A phenylalanine lies on a helical face of an ABM domain-containing protein from Ligilactobacillus agilis, its aromatic ring set among leucines and charged side chains. That face is the target of the nanobody described here. Every structure and effect below is computed rather than measured, with each outcome resting on how a structure prediction model rates the interface.

The target sequence is: MILQIVTNKVKAGKVAAYLEAAKLFIADQKQVPGCTAARIYGNSKQDEVVIVSSWESEAAMTSQYANEAFLKHKDFMKPYFIGNETLILREIN

The starting nanobody is: QVQLQESGGGLVQAGGSLRLSCAASGSISSVKLFTWYRQAPGKQREWVATMNSYGLKNYASSVEGRFTLSRDNAKNTVYLQMNSLKPEDTAVYYCNLLSERPNYWGQGTQVTVSS

Co-folded model of the target and the binder:
Amino acid sequence: MILQIVTNKVKAGKVAAYLEAAKLFIADQKQVPGCTAARIYGNSKQDEVVIVSSWESEAAMTSQYANEAFLKHKDFMKPYFIGNETLILREIN
Amino acid sequence: QVQLQESGGGLVQAGGSLRLSCAASGSISSVKLFTWYRQAPGKQREWVATMNSYGLKNYASSVEGRFTLSRDNAKNTVYLQMNSLKPEDTAVYYCNLLSERPNYWGQGTQVTVSS
């Protein structure tokens, strides 16, 4: 099990518009083969939006379908977006 | 419920043009994205182009510069203008409408590009 945590920094005053686009992205991502969950979180910083996705494997996370979902949606989020940091966690059994 | 009807497919020579239509019946007020996908025989379905409810458009790199999305709100119809067609564009083209919950698909329209 892979946990993908993407912390997105969003332009001031653009969080609502970013969230509108990001919700459509995760609606598609939830249907990607091997995606087991995708959720959007806020944190104490009002200009950060955290997308957390769960994957069965690295192969699923890097698949053609996963890449396609991202490419389909990225330019709808980009106008509101400054940058991000990604953390990949692998379940220890 | 939303019903989708694609039309405008057919046989065309390489370098030619076709215009696909996706006409929606029923209420589409909650629809956020209008997407075209295509699937060639023996291949996985691939994303072609998407337009959001604000009219911002995004294209796959294989079709950018050749394909153009447009919309007629009065007719509840989205169009895909396909120019400079290549044999590798041969596929069944599907219209897809996404709201936050329901996801609607058309039946597909065949596009065949001969060399």

Residues are numbered sequentially along each chain, not by an antibody scheme, and all changes are in the binder. At the start, the target's Phe76 is surrounded by binder residues Leu33 of CDR1 and Thr50, Asn52, Leu56 and Asn58 of CDR2. The binder's Thr35 and Tyr37 hydrogen-bond to target Lys72, while its framework Trp47 lies against target Glu68, Leu71 and Lys72. Each mutant is compared with the baseline, the best design so far, and its changes are kept only if it improves on that design.

What happens when T35F and N52Q are made together? The binder's Thr35 hydrogen-bonds to target Lys72, and its Asn52 rests against target Phe76. Predicted affinity decreases sharply, and the nanobody can no longer be placed with confidence. Phenylalanine lacks threonine's hydroxyl and both replacements are larger, so a lost bond or crowding could be responsible, but the two changes cannot be separated.

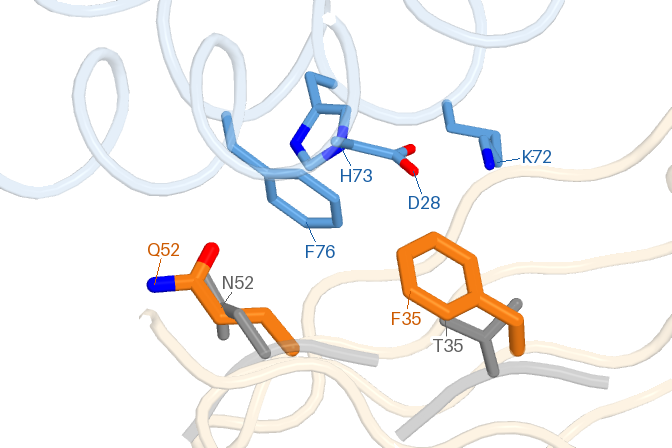
T35F and N52Q are shown near target Asp28, Lys72, His73 and Phe76, with old side chains gray, new ones orange and target residues blue. Throughout, dashed lines are the polar contacts of just the one model drawn; the discussion ignores those that don't recur across predictions.

What does L56R do in CDR2? The binder's Leu56 lies against target Phe76. The change is predicted to be harmless but brings no gain. Arg56 still touches the ring and adds a hydrogen bond to the backbone of target Asp75, so its long carbon stem may stand in for leucine.

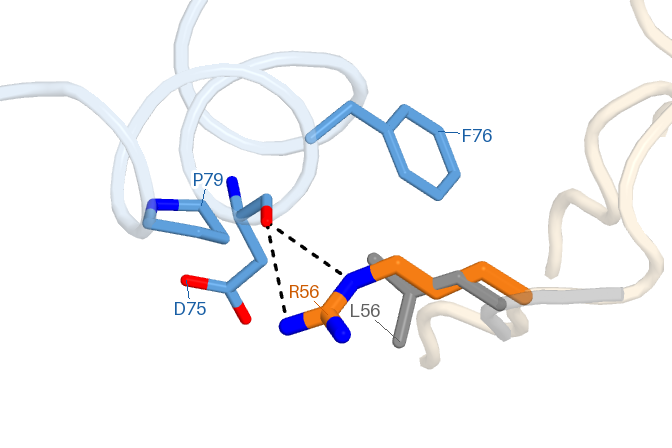
L56R is shown with target Asp75, Phe76 and Pro79.

How does P102A fare in CDR3? The binder's Pro102 has no steady contact with the target. Predicted affinity stays about the same. Alanine makes no lasting contact either, and the loop apparently manages without proline's rigid ring.

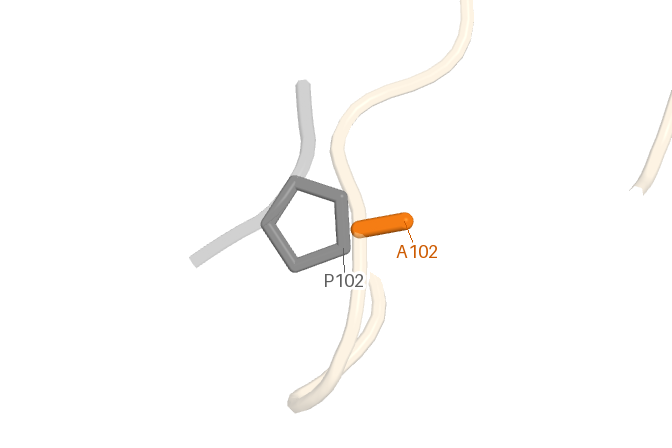
P102A is shown with no target residue near enough to draw.

What if L33D puts an acid in CDR1? The binder's Leu33 touches both Leu24 and Phe76 of the target. This change is expected to reduce affinity greatly, and no reliable binding arrangement emerges. A likely reason is the cost of stripping water from a carboxylate to set it against hydrophobic side chains.

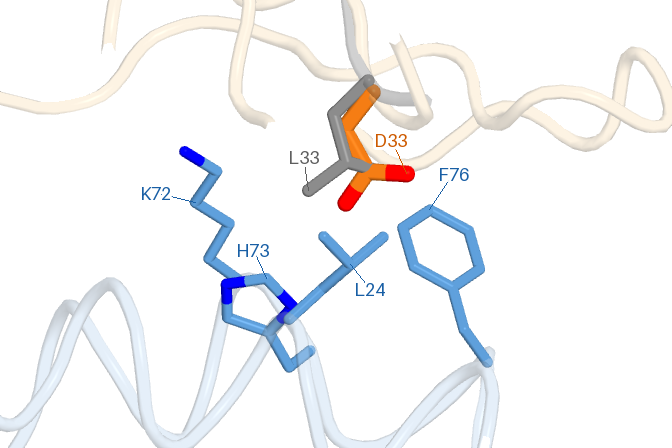
L33D is shown with target Leu24, Lys72, His73 and Phe76.

What comes of pairing N52D with N58T? Both binder asparagines touch target Phe76, and Asn58 also meets target Asp75 and hydrogen-bonds to the backbone of Leu71 and Lys72. The pair is predicted to be harmful. Both new residues still reach Phe76, but Thr58 bonds to Asp75 in place of that backbone. Binder Leu33 also slips off Phe76, and binder Tyr54 no longer rests against target Glu20. Losing the backbone bonds may shift the nanobody, though the new charge could matter too.

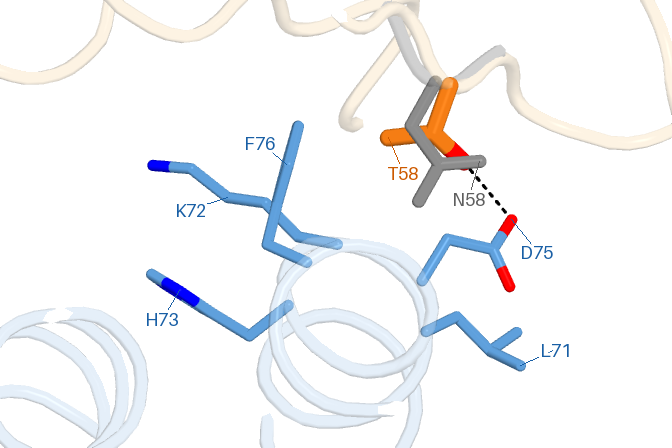
N58T is shown with target Leu71, Lys72, Asp75 and Phe76.

What is the effect of trimming a CDR2 ring with Y54A? The binder's Tyr54 leans on target Glu20 and hydrogen-bonds to it. Affinity is expected to change little. Ala54 has no steady target contact, which suggests that the tyrosine's bond is worth little more than the bonds either partner can make with water.

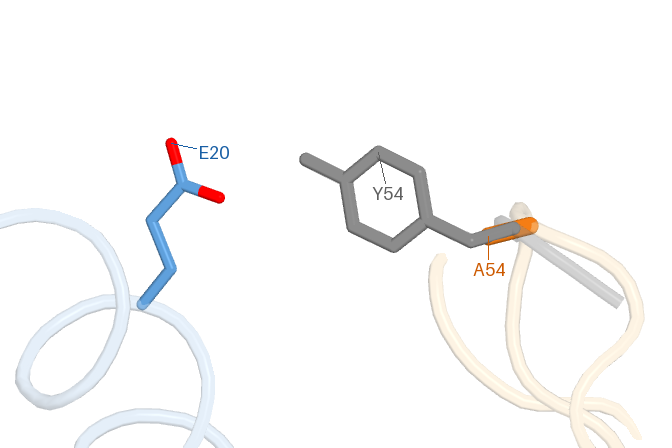
Y54A is shown with target Glu20.

How do N52L and N58Y act together? The binder's two asparagines contact target Phe76, with Asn58 also bonded to the target backbone. Predicted affinity decreases steeply, and the mutant's placement is too uncertain to read contacts from. Both amides are gone and the tyrosine may crowd the helix, but neither change can be singled out.

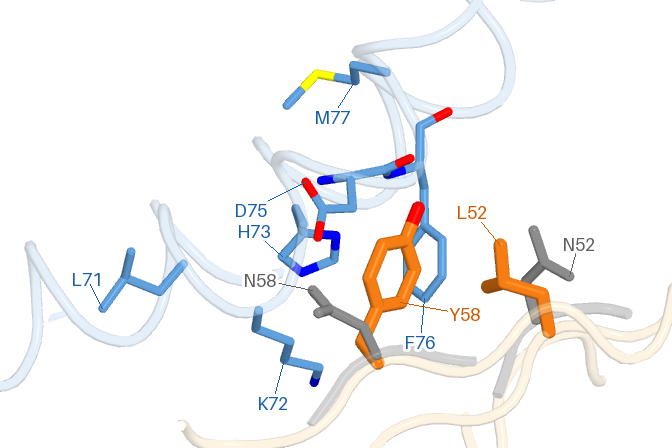
N58Y and N52L are laid onto the earlier pose beside target Leu71, Lys72, Asp75 and Phe76.

What about a larger hydrophobic residue in CDR1, L33W? The binder's leucine spans target Leu24 and Phe76. Tryptophan is predicted to be very harmful, leaving no trustworthy model of the complex. Hydrophobicity alone seems insufficient here, probably because the indole needs more room than the site offers.

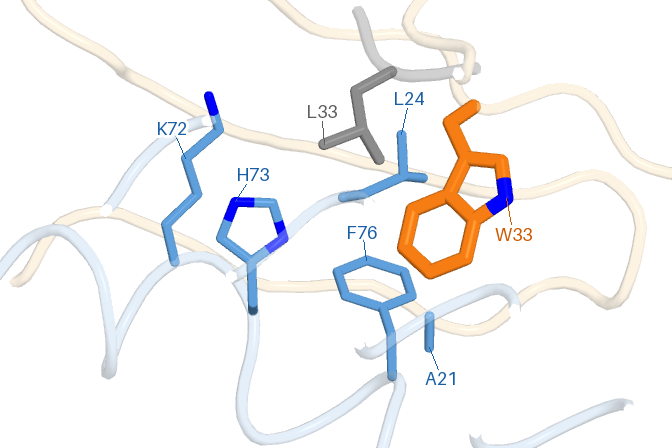
L33W is shown with target Ala21, Leu24, His73 and Phe76.

What follows from combining L33N with Y54W? Binder Leu33 contacts target Leu24 and Phe76, while binder Tyr54 bonds to target Glu20. The combination is expected to reduce affinity severely. No dependable docking is found, and this mutant alone cannot show whether the polar amide or the larger ring is responsible.

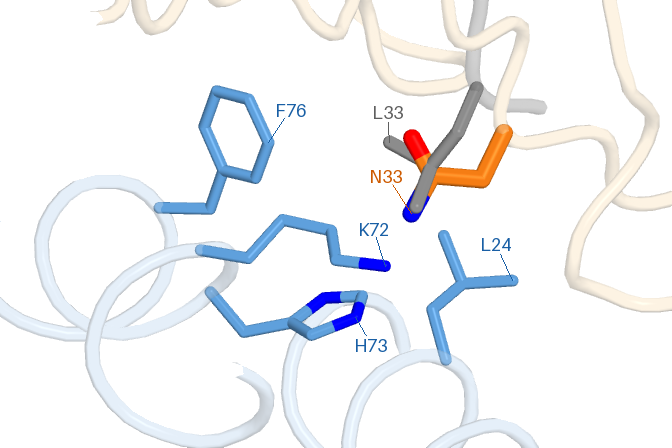
L33N from the double mutant is shown with target Leu24, Lys72, His73 and Phe76.

And what does L33N do alone? It replaces the same binder leucine beside target Leu24 and Phe76, leaving the binder's Tyr54 intact. Again predicted affinity decreases sharply, with no confident placement, so L33N is enough to cause a large loss. Asparagine is close to leucine in size, which points to its polar amide as a poor match for this patch.

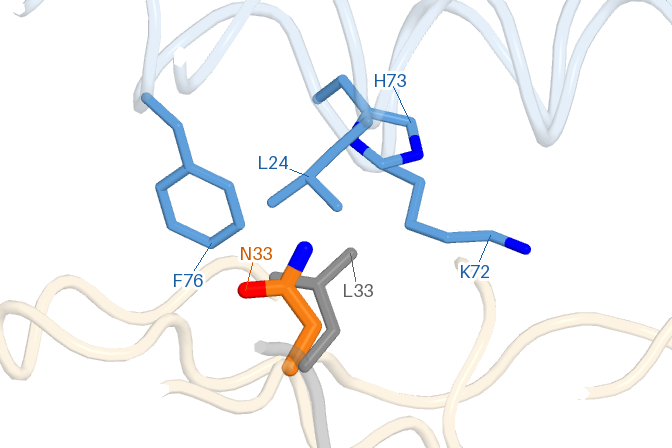
L33N alone is shown with target Leu24, Lys72, His73 and Phe76.

What happens with V31S in CDR1? The binder's Val31 makes no steady target contact. The change is expected to enhance affinity, and this mutant becomes the baseline. Ser31 touches target Glu20 and hydrogen-bonds to it. In CDR3, binder Leu98 now meets target Asp28 and binder Glu100 meets target Lys23, while CDR1's Lys32 leaves target Leu24. A hydroxyl suits a neighboring carboxylate, but the benefit may also come from removing valine's bulk and letting the loops settle differently.

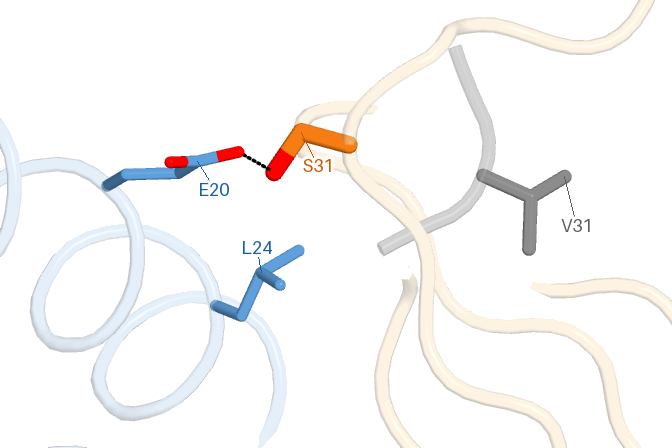
V31S is shown with target Glu20 and Leu24, the earlier binder laid onto the mutant's pose.

What do L56R and P102A do together on this baseline? Binder Leu56 touches target Phe76, and binder Pro102 has no steady partner. Predicted affinity increases, so both changes join V31S in the baseline. Arg56 keeps the Phe76 contact and Ala102 gains none, so the contacts do not explain the improvement. Each change is neutral alone in the starting design, and the effect could depend on their pairing or on Ser31.

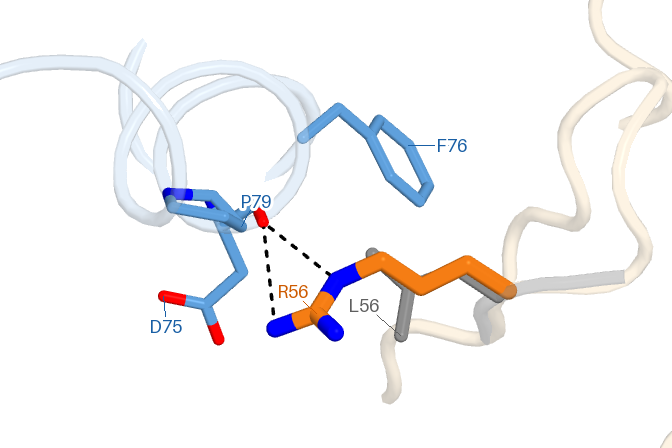
L56R from the paired changes is shown with target Asp75, Phe76 and Pro79.

How does removing a CDR3 charge with E100V turn out? The binder's Glu100 lies against target Lys23. The change is predicted to be harmless, with no advantage. Val100 touches the same lysine, suggesting that this contact does not depend on opposite charges.

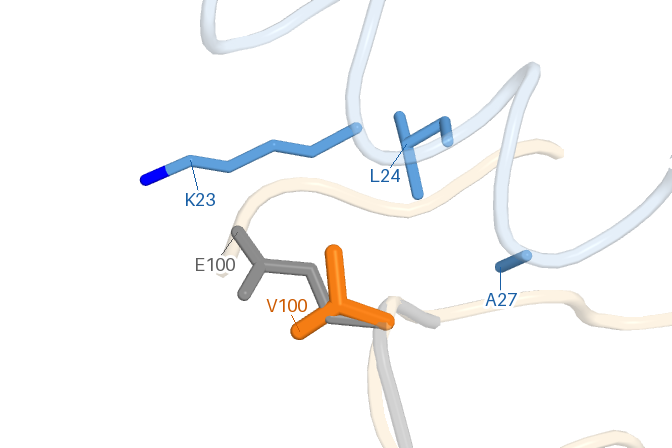
E100V is shown with target Lys23, Leu24 and Ala27.

What does N52V do by itself? The binder's Asn52 sits against target Phe76. Predicted affinity decreases greatly. Valine still touches the ring, but binder Leu33 trades Phe76 for target His73, and binder Tyr54 loses its hold on target Glu20. The branched, nonpolar side chain appears to disturb the seating of the surrounding loops even though its own contact survives.

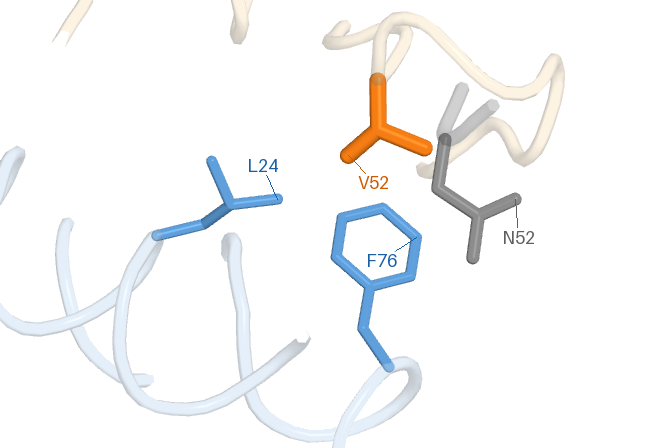
N52V is shown with target Leu24 and Phe76.

What if N52Y places a ring there instead? It replaces the same binder asparagine next to target Phe76. This is predicted to be strongly harmful, and the complex has no reliable geometry. Aromatic rings often stack well, but tyrosine may not fit here. Taken with valine, the result suggests a need for asparagine's particular shape and polarity.

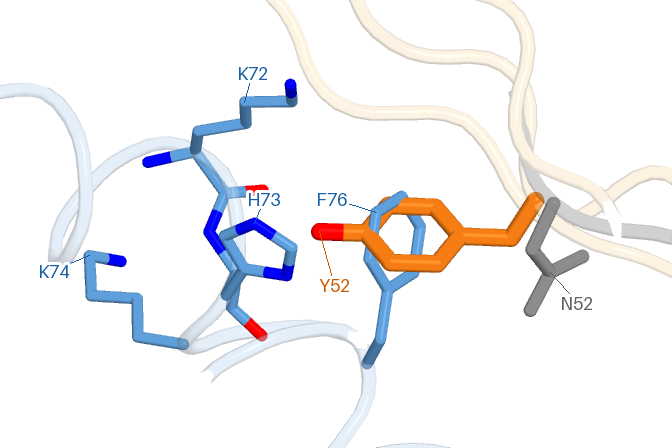
N52Y is laid onto the earlier pose beside target Lys72, His73, Lys74 and Phe76.

How does N103S affect CDR3? In the baseline, binder Asn103 hydrogen-bonds to target Gln31. Predicted affinity is essentially unchanged. The shorter serine makes no steady target contact, so that bond seems to contribute little.

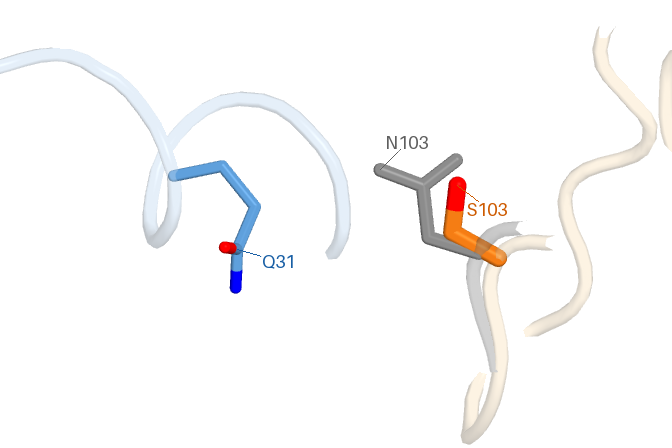
N103S is shown with target Gln31.

What results from S31G together with N96T? Binder Ser31 bonds to target Glu20, while Asn96 in CDR3 only grazes target Lys72. The pair is expected to leave affinity about where it is. Gly31 just brushes target Glu20 and Leu24, and Thr96 has no lasting contact. Unless the changes offset each other, smallness at position 31 may count for more than the hydrogen bond.

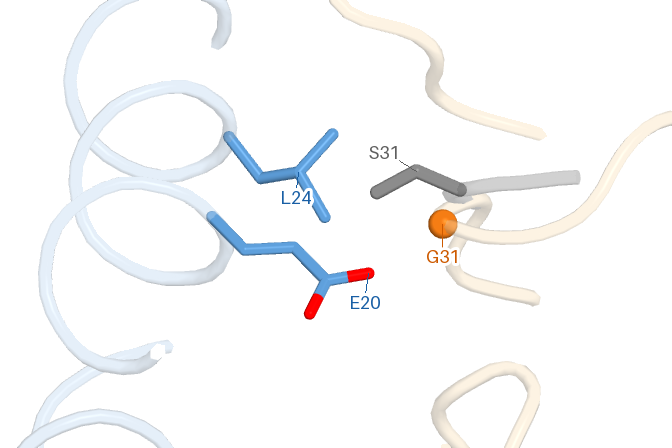
S31G, made alongside N96T, is shown with target Glu20 and Leu24.

Where does L33T leave the design? The binder's leucine again starts against target Leu24 and Phe76. Threonine is predicted to be harmless, though no improvement. It makes only glancing contact with target Leu24, Lys72, His73 and Phe76, so tight packing seems unnecessary. Unlike aspartate and asparagine it has a methyl group to offer the hydrophobic patch, and unlike tryptophan it is compact, which may explain the tolerance.

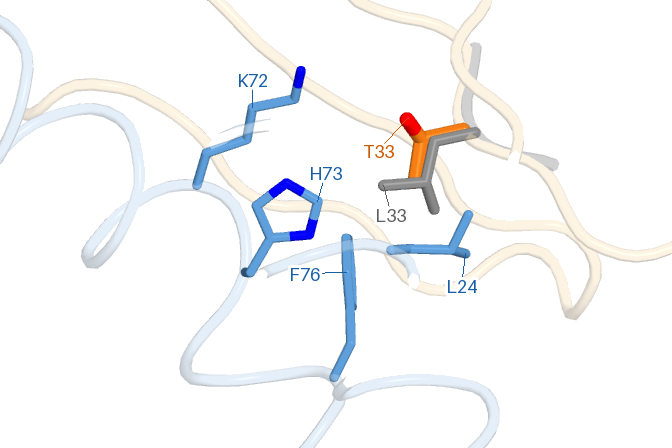
L33T is shown with target Leu24, Lys72, His73 and Phe76.

What about S31G combined with K57E? Binder Ser31 bonds to target Glu20, and Lys57 in CDR2 is only just within reach of target Phe76. Predicted affinity holds roughly level, and the baseline stands. Gly31 skims target Glu20 and Leu24, and Glu57 stays at the fringe of Phe76. The charge reversal probably lies too far to the side to matter, and glycine again appears acceptable.

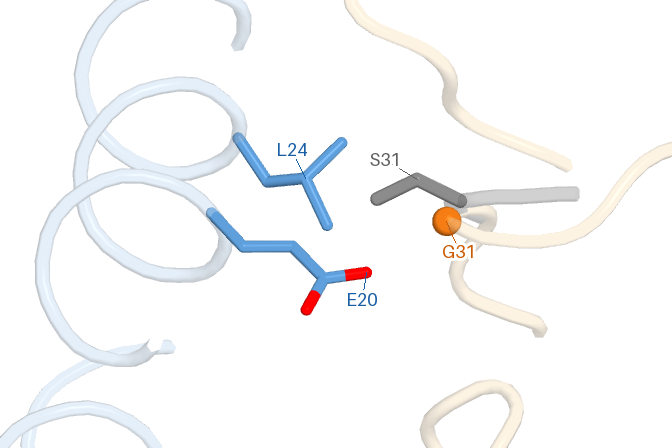
S31G, made alongside K57E, is shown with target Glu20 and Leu24.

Which design comes out best overall? It carries V31S, L56R and P102A, with higher predicted affinity than the start and a confidently modelled interface.

Its sequence is: QVQLQESGGGLVQAGGSLRLSCAASGSISSSKLFTWYRQAPGKQREWVATMNSYGRKNYASSVEGRFTLSRDNAKNTVYLQMNSLKPEDTAVYYCNLLSERANYWGQGTQVTVSS

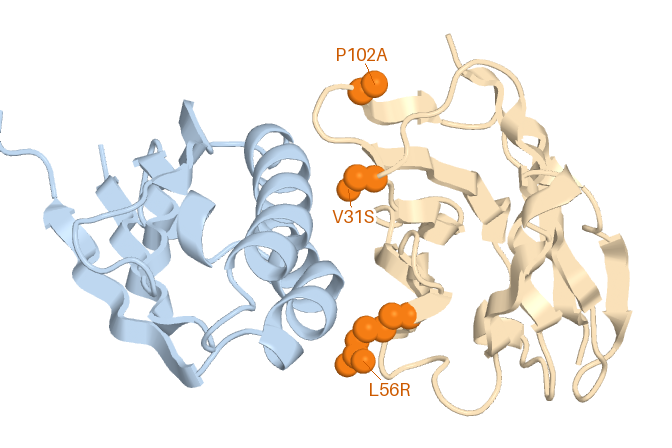
The final complex is shown with the target pale blue, the binder pale orange and the side chains of V31S, L56R and P102A as orange spheres.

What, then, does this target want from a binder? The predictions favor a closely fitted surround for target Phe76, made of binder positions 33, 50, 52, 56 and 58. Position 33 does best with a modest side chain that has some nonpolar surface, leucine or threonine, and position 52 with asparagine. Position 56 accepts leucine or arginine. Beside them, the favored designs keep binder Asn58 bonded to the target backbone, the hydroxyls of Thr35 and Tyr37 on target Lys72, and Trp47 along the helix, although none of these is tested alone.

Toward the edge, the predictions favor a small residue at binder position 31 facing target Glu20, with serine preferred to valine, and they allow latitude at 54, 57, 96, 100, 102 and 103. They argue against aspartate, asparagine or tryptophan at 33 and valine or tyrosine at 52. On the weaker evidence of paired changes, they also discourage putting phenylalanine at 35 or replacing both asparagines at 52 and 58.